User: The target is ferrous iron transport protein A from Alteromonadales, or possibly one domain of it. Where does this 75-residue minibinder sit on it?

Target: MVLSDVRIGQRATVTELCLQSITASQRQRLLASGLTPGCAVELVRKAPLGGAVQLQVRGARLCIGSLLAQAITVEVKP

Starting binder: SLVSKEEIERLISLAENKDYEGIKRALQGFSEEELYEILAIMYAKAVAMFEVDPELQQSYIKIMEIADEVLAERN

Co-folded model of the target and the binder:
């Protein structure tokens, strides 16, 4: 599933960054922010209409737009 | 809008200077409705800065974190 499908308060693990929908610069920016395969993330909030997300990653928070959130594949544990 | 441009610029300036106590004092002067508007504004700004200026994004996020704190203390 993609990061934008995760529910508020759910924890997920990043599995892959989809290169088809983002530039190399965007991918490098995501990696530099700690969104790497195997990284745990938590969804803190979603924009009501925009699909943008606020994440918790390794004790820090970041905000990303819907395009980038849709490019991040995650695995959610039950 | 409920919150003026000057008030938003003041919060951003405080965050850029890492004056977190100043942010909290300023945010405590706003109503709950004004705090939700500040959150929405800072969220949009933070999203826009992800690729452009990661340090500035963190300033907006810090305002959001402190606003969340202030709201939680009122409940």

Reply: The binder's third and fourth helices cover a site that includes the target's helical residues Q26, R29, L30 and L68, its strand residues R45 and R61 to I64, and the loop around A47 and A52. All structures and outcomes here are computed predictions, with no binding measured.

User: What happens with F50→I and Q57→K together in the binder?

Reply: F50 rests against the target's R29, L30, I64 and L68, while Q57 hydrogen-bonds to the backbone of target C63. The variant ranks far worse than the start. The model cannot place it reliably, and neither mutation can be blamed alone.

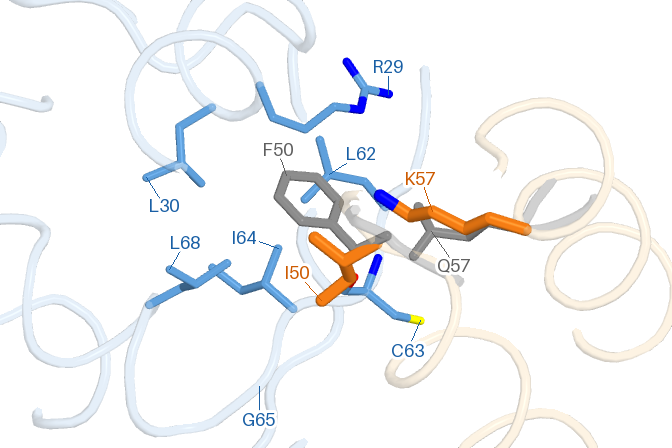
F50→I and Q57→K are overlaid on the earlier pose, with old side chains gray, new ones orange and target residues, including R29, L30 and C63, blue. The close-ups each come from a single predicted structure, whose polar contacts are dashed; the text goes by what most predictions agree on, which may be fewer bonds.

User: What about E51→D?

Reply: E51 touches the target's Q26 and hydrogen-bonds to it. The mutation brings a large predicted loss and leaves the pose uncertain. Aspartate keeps the charge but is one carbon shorter, so reach may matter here.

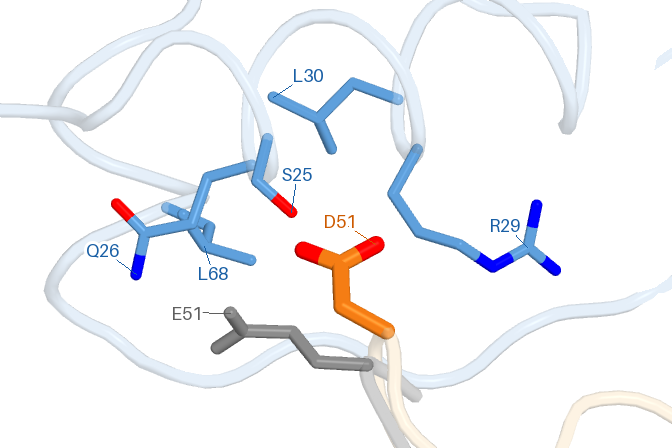
E51→D is laid onto the earlier pose near the target's Q26 and R29.

User: And A46→Y with E51→S?

Reply: A46 lies against the target's C63, and E51 bonds to its Q26. This pair comes out far behind in the prediction, with no dependable placement. Tyrosine may crowd the strand, or serine may fall short of its partner, but the effects cannot be separated.

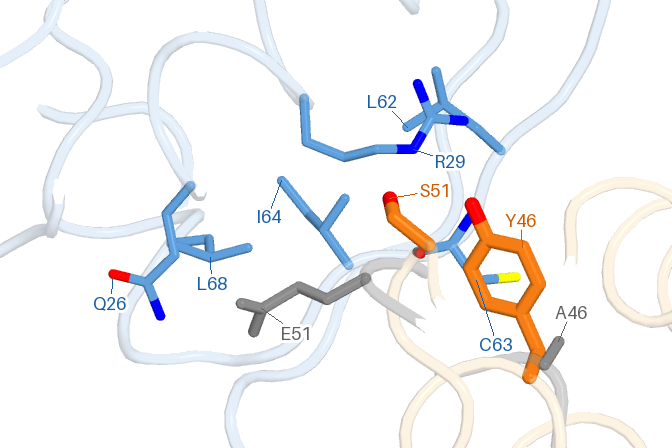
A46→Y and E51→S are overlaid on the earlier pose beside target Q26, R29 and C63.

User: What does D68→N do?

Reply: The binder's D68 forms a salt bridge with the target's R45. By the model, the variant is far less likely to bind, and its position is unresolved. Asparagine is similar in size but neutral, which suggests that the negative charge is what counts.

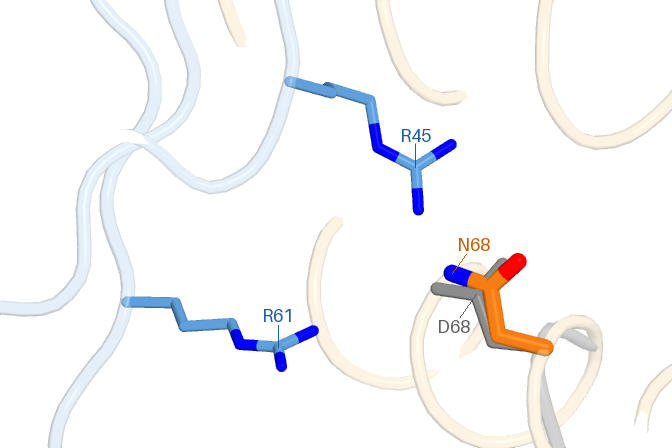
D68→N appears on the earlier pose with the target's R45 and R61.

User: How does Y36→R fare?

Reply: Y36, in the third helix, has no consistent contact with the target. The variant ranks better than the start and becomes the best design so far, so R36 is carried forward. Arginine makes no lasting contact either, although a salt bridge appears between binder E65 and target R61. The benefit may be indirect; the contacts do not show how it arises.

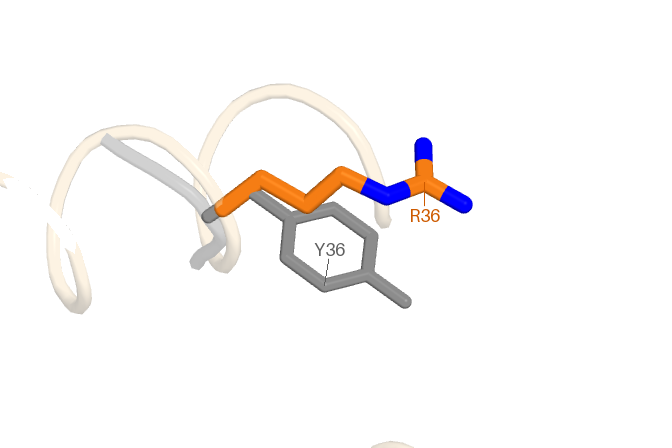
Y36→R is shown with no target residue close enough to draw.

User: On that design, what about E65→L?

Reply: E65, in the fourth helix, lies against target R61 and makes that salt bridge. Leucine is far inferior by the score, and no reliable pose emerges. A nonpolar side chain is probably a poor neighbor for the arginine's charged tip.

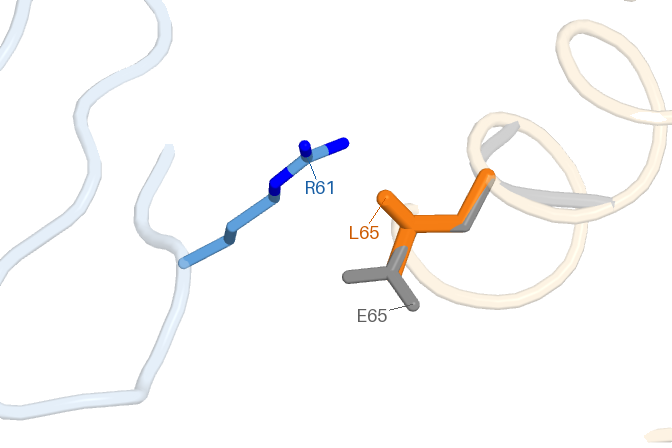
E65→L is superimposed on the earlier pose next to target R61.

User: And A46→L?

Reply: The methyl group of A46 meets the target's C63. The variant ranks far worse than the best design so far and cannot be placed with confidence. The helix likely runs too close to the target strand for a bigger side chain, which would also fit the earlier variant containing tyrosine there.

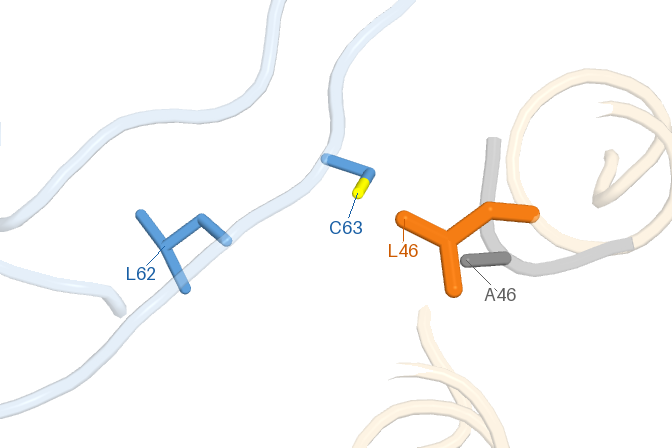
A46→L is set on the earlier pose by the target's L62 and C63.

User: What comes of V47→F with E51→F?

Reply: V47 touches the target's A52 and I64, and E51 bonds to its Q26. Together the mutations give a large predicted loss. F47 contacts target A52, C63, I64 and G65, F51 contacts target Q26, R29 and L68, and binder F50 now reaches target L62. Broader packing may not repay the lost hydrogen bond and charge, though neither mutation is isolated.

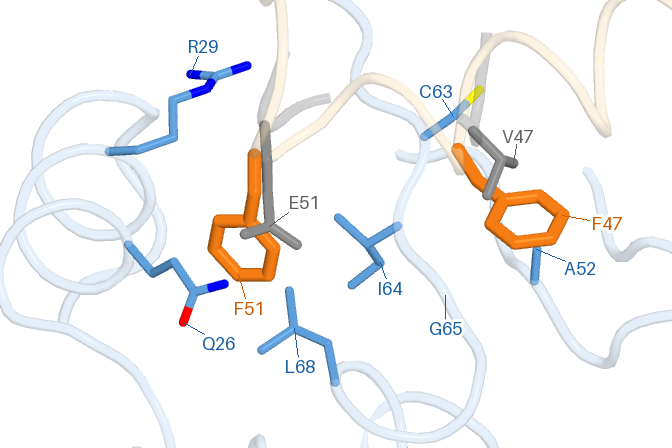
V47→F and E51→F are shown among target residues including Q26, R29, A52 and I64.

User: How about F50→K?

Reply: Here F50 nestles among the target's R29, L30, S33, I64 and L68, and its backbone hydrogen-bonds to that arginine. Lysine comes out far behind in the prediction. The binder adopts a different pose, with K50 bonding to the backbone of target A32. The largely nonpolar patch presumably accommodates a charge poorly.

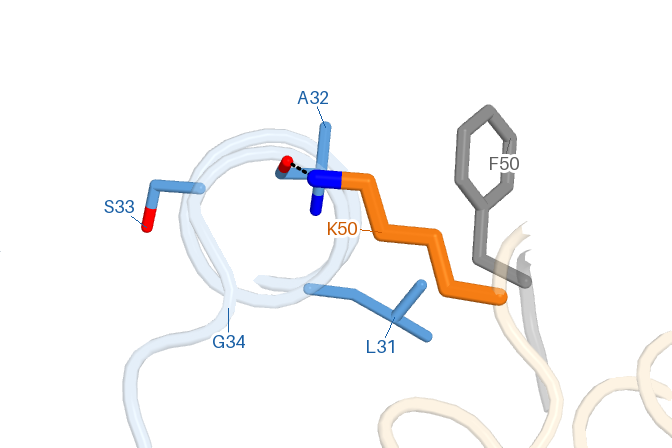
F50→K is shown near target A32 and S33, with the old binder laid onto the new pose.

User: What does E51→D do now that R36 is present?

Reply: E51 still hydrogen-bonds to target Q26 in the best design so far. The variant ranks worse. D51 still touches that glutamine but bonds to target S25 instead, and binder F50 loses contact with target S33. This again suggests that glutamate's length suits the site better.

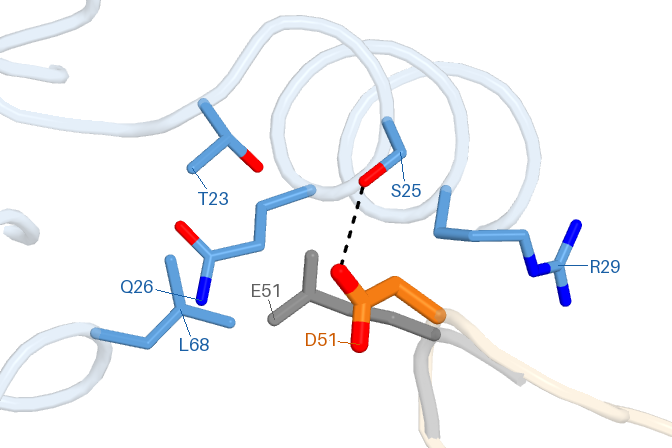
E51→D is shown with the target's S25, Q26 and R29.

User: What about Y43→R?

Reply: Y43 lies against the target's R45, K46, A47, A52, V53 and C63 and hydrogen-bonds to the nearby backbone. With arginine, the design is far less likely to bind, by the model, and has no trustworthy pose. A positive charge may be unwelcome beside target R45 and K46.

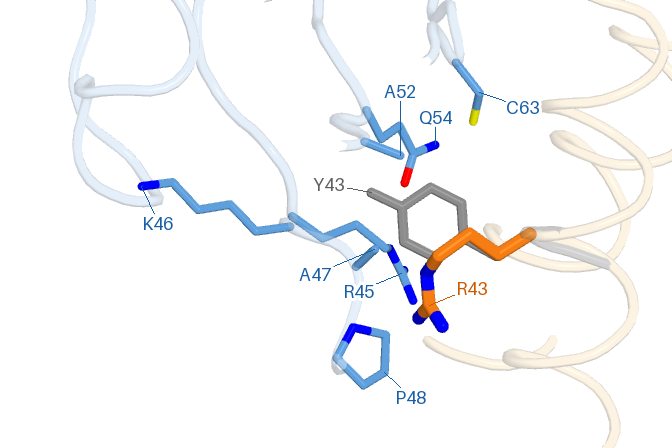
Y43→R is overlaid on the earlier pose near target R45, K46, A47 and C63.

User: And Q57→S?

Reply: Q57 reaches from the fourth helix to touch target C63 and bond to its backbone. Serine is far inferior by the score, leaving the binder's placement in doubt. It can form hydrogen bonds but is probably too short to span the gap to the strand.

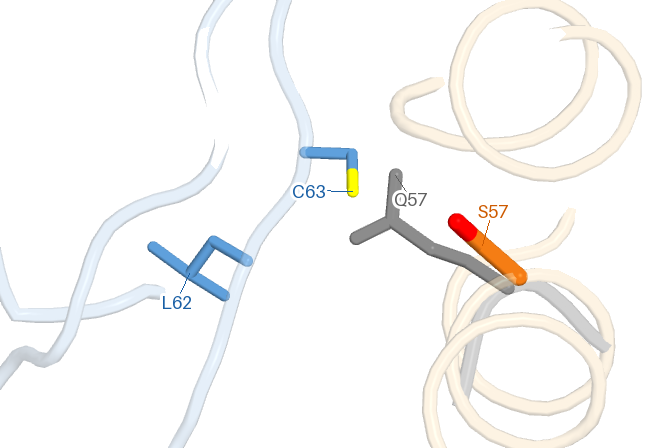
Q57→S is laid onto the earlier pose beside target L62 and C63.

User: What happens with Y43→A?

Reply: The ring of Y43 occupies the space bordered by the target's R45, A47 and C63. This variant comes out behind in the prediction. A43 keeps no persistent contact with the target, so the likely cost is leaving that space empty.

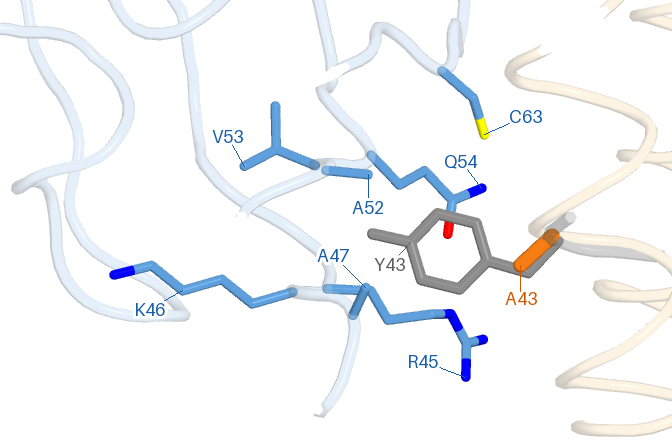
Y43→A is shown with target R45, A47, A52 and C63.

User: How does L39→R turn out?

Reply: L39, in the third helix, only grazes the target's R45. The predicted loss is large, and the model finds no convincing pose. Repulsion between the two arginines is plausible, so even a position at the rim may be sensitive to charge.

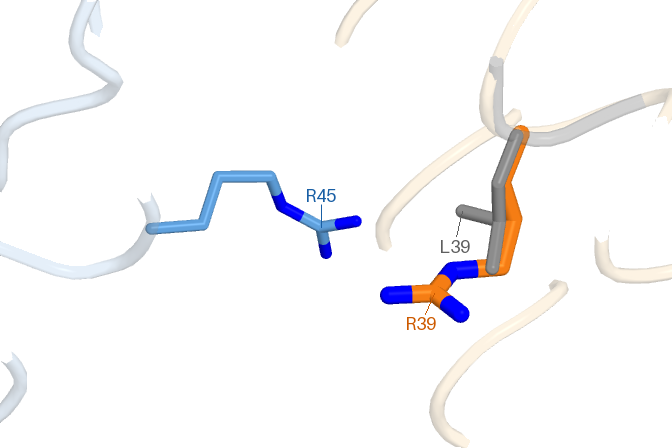
L39→R is placed on the earlier pose next to target R45.

User: And Y43→H?

Reply: Besides its packing, Y43 hydrogen-bonds to the backbone of target A47, A52, V53 and Q54. Histidine ranks better, so H43 joins R36 in the best design so far. It sits against target R45, K46, A47, V53 and C63 without those bonds. Binder F50 also loses target S33, and binder E65 loses its salt bridge. Filling the space seems to matter more than bonding there, but the contacts do not explain the gain.

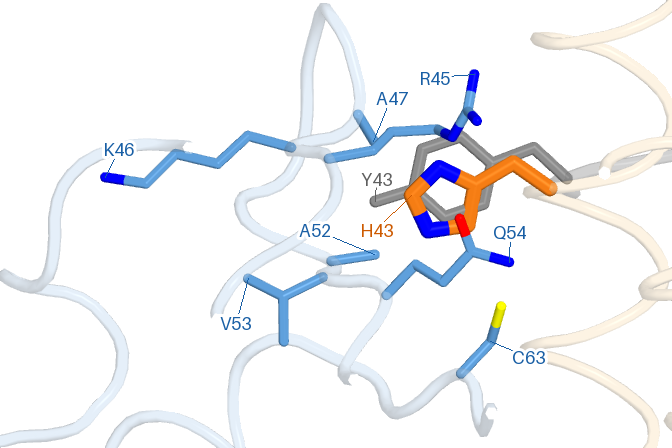
Y43→H is shown among the target's R45, K46, A47, V53 and C63.

User: What about E16→R?

Reply: E16 is in the binder's first helix and has no regular contact with the target. The variant ranks about the same and is not kept. R16 does not engage the target either, which probably explains why reversing the charge matters so little.

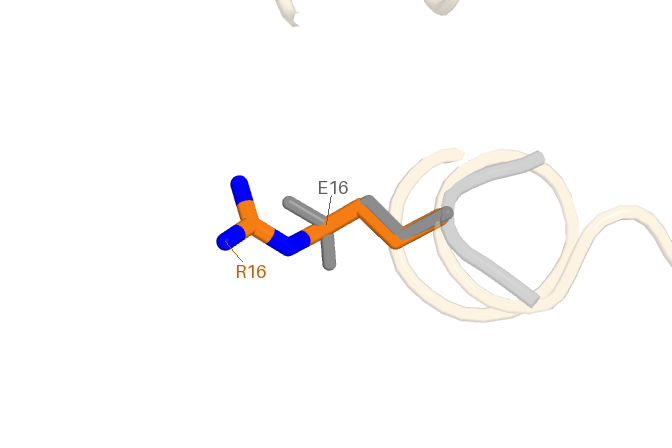
E16→R is shown without target residues, as none lies near enough.

User: What does F50→W do?

Reply: F50 contacts the target's R29, L30, I64 and L68. Tryptophan is inferior by the score. It retains those contacts and the backbone bond to target R29 and adds target L62, while binder E51 gains a hydrogen bond to target S25. The larger ring may fit less comfortably, though the contacts alone do not account for the loss.

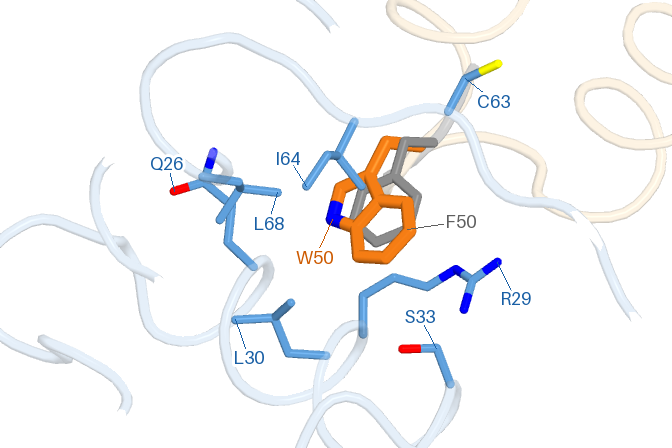
F50→W is shown with target R29, L30, I64 and L68.

User: How about Q57→M?

Reply: Q57 leans on target C63 and bonds to its backbone. Methionine comes out roughly level in the prediction, so glutamine stays. M57 packs against target L62 instead. Taken with the serine result, this suggests that a long side chain can trade the hydrogen bond for nonpolar contact.

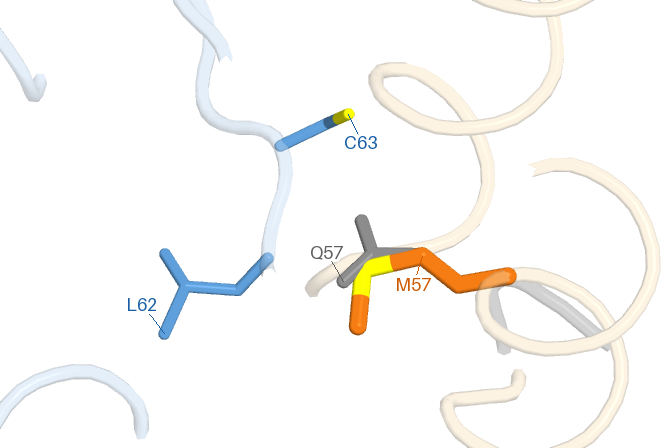
Q57→M is shown beside the target's L62 and C63.

User: And H43→L with Y60→P?

Reply: H43 touches the target's R45, K46, A47, V53 and C63, while Y60, in the fourth helix, has no stable target contact. The pair gives a predicted gain, and both mutations are kept. L43 packs against target R45, A47, A52 and C63, and P60 makes no steady contact.

Elsewhere, binder A40 meets target P48, binder V47 meets target G65, and binder E51 gains a salt bridge to target R29 while losing its packing against target Q26. Binder Q58 loses its bond to the backbone of target R61, and binder I61 no longer touches target L62. Leucine may suit the nonpolar surfaces around it, and proline, which tends to disturb helices, may shift the binder's shape, but neither can be credited alone.

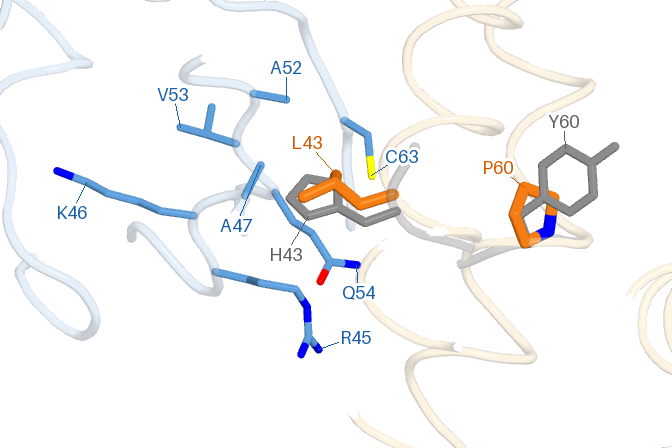
The variant with H43→L and Y60→P is shown with target R45, A47, A52 and C63.

User: Which design is best overall?

Reply: The one carrying Y36→R, Y43→L and Y60→P. It ranks far better than the start, and its interface is predicted with confidence.

Final binder: SLVSKEEIERLISLAENKDYEGIKRALQGFSEEELREILAIMLAKAVAMFEVDPELQQSPIKIMEIADEVLAERN

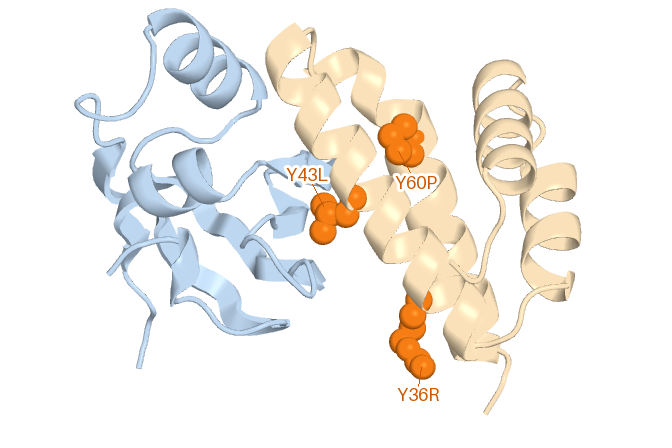
The whole final complex shows the target in pale blue, the binder in pale orange and side chains that differ from the start as orange spheres.

User: What does this target want from a binder?

Reply: The predictions favor a closely fitted, mostly nonpolar center. That means phenylalanine at binder position 50 against target L30, I64 and L68, a small alanine at 46 over target C63, and a medium-sized side chain at 43, either histidine or leucine, the latter seen only alongside P60. Binder position 57 seems to need the length of glutamine or methionine to reach the target strand.

Around that center, they favor acidic binder residues: E51 facing target Q26 and R29, D68 facing target R45, and E65 near target R61, although that last salt bridge does not persist. They disfavor positive charge at binder positions 39, 43 and 50, extra bulk at 46 or 50, paired phenylalanines at 47 and 51, short side chains at 43, 51 or 57, and removing the charge at 65 or 68.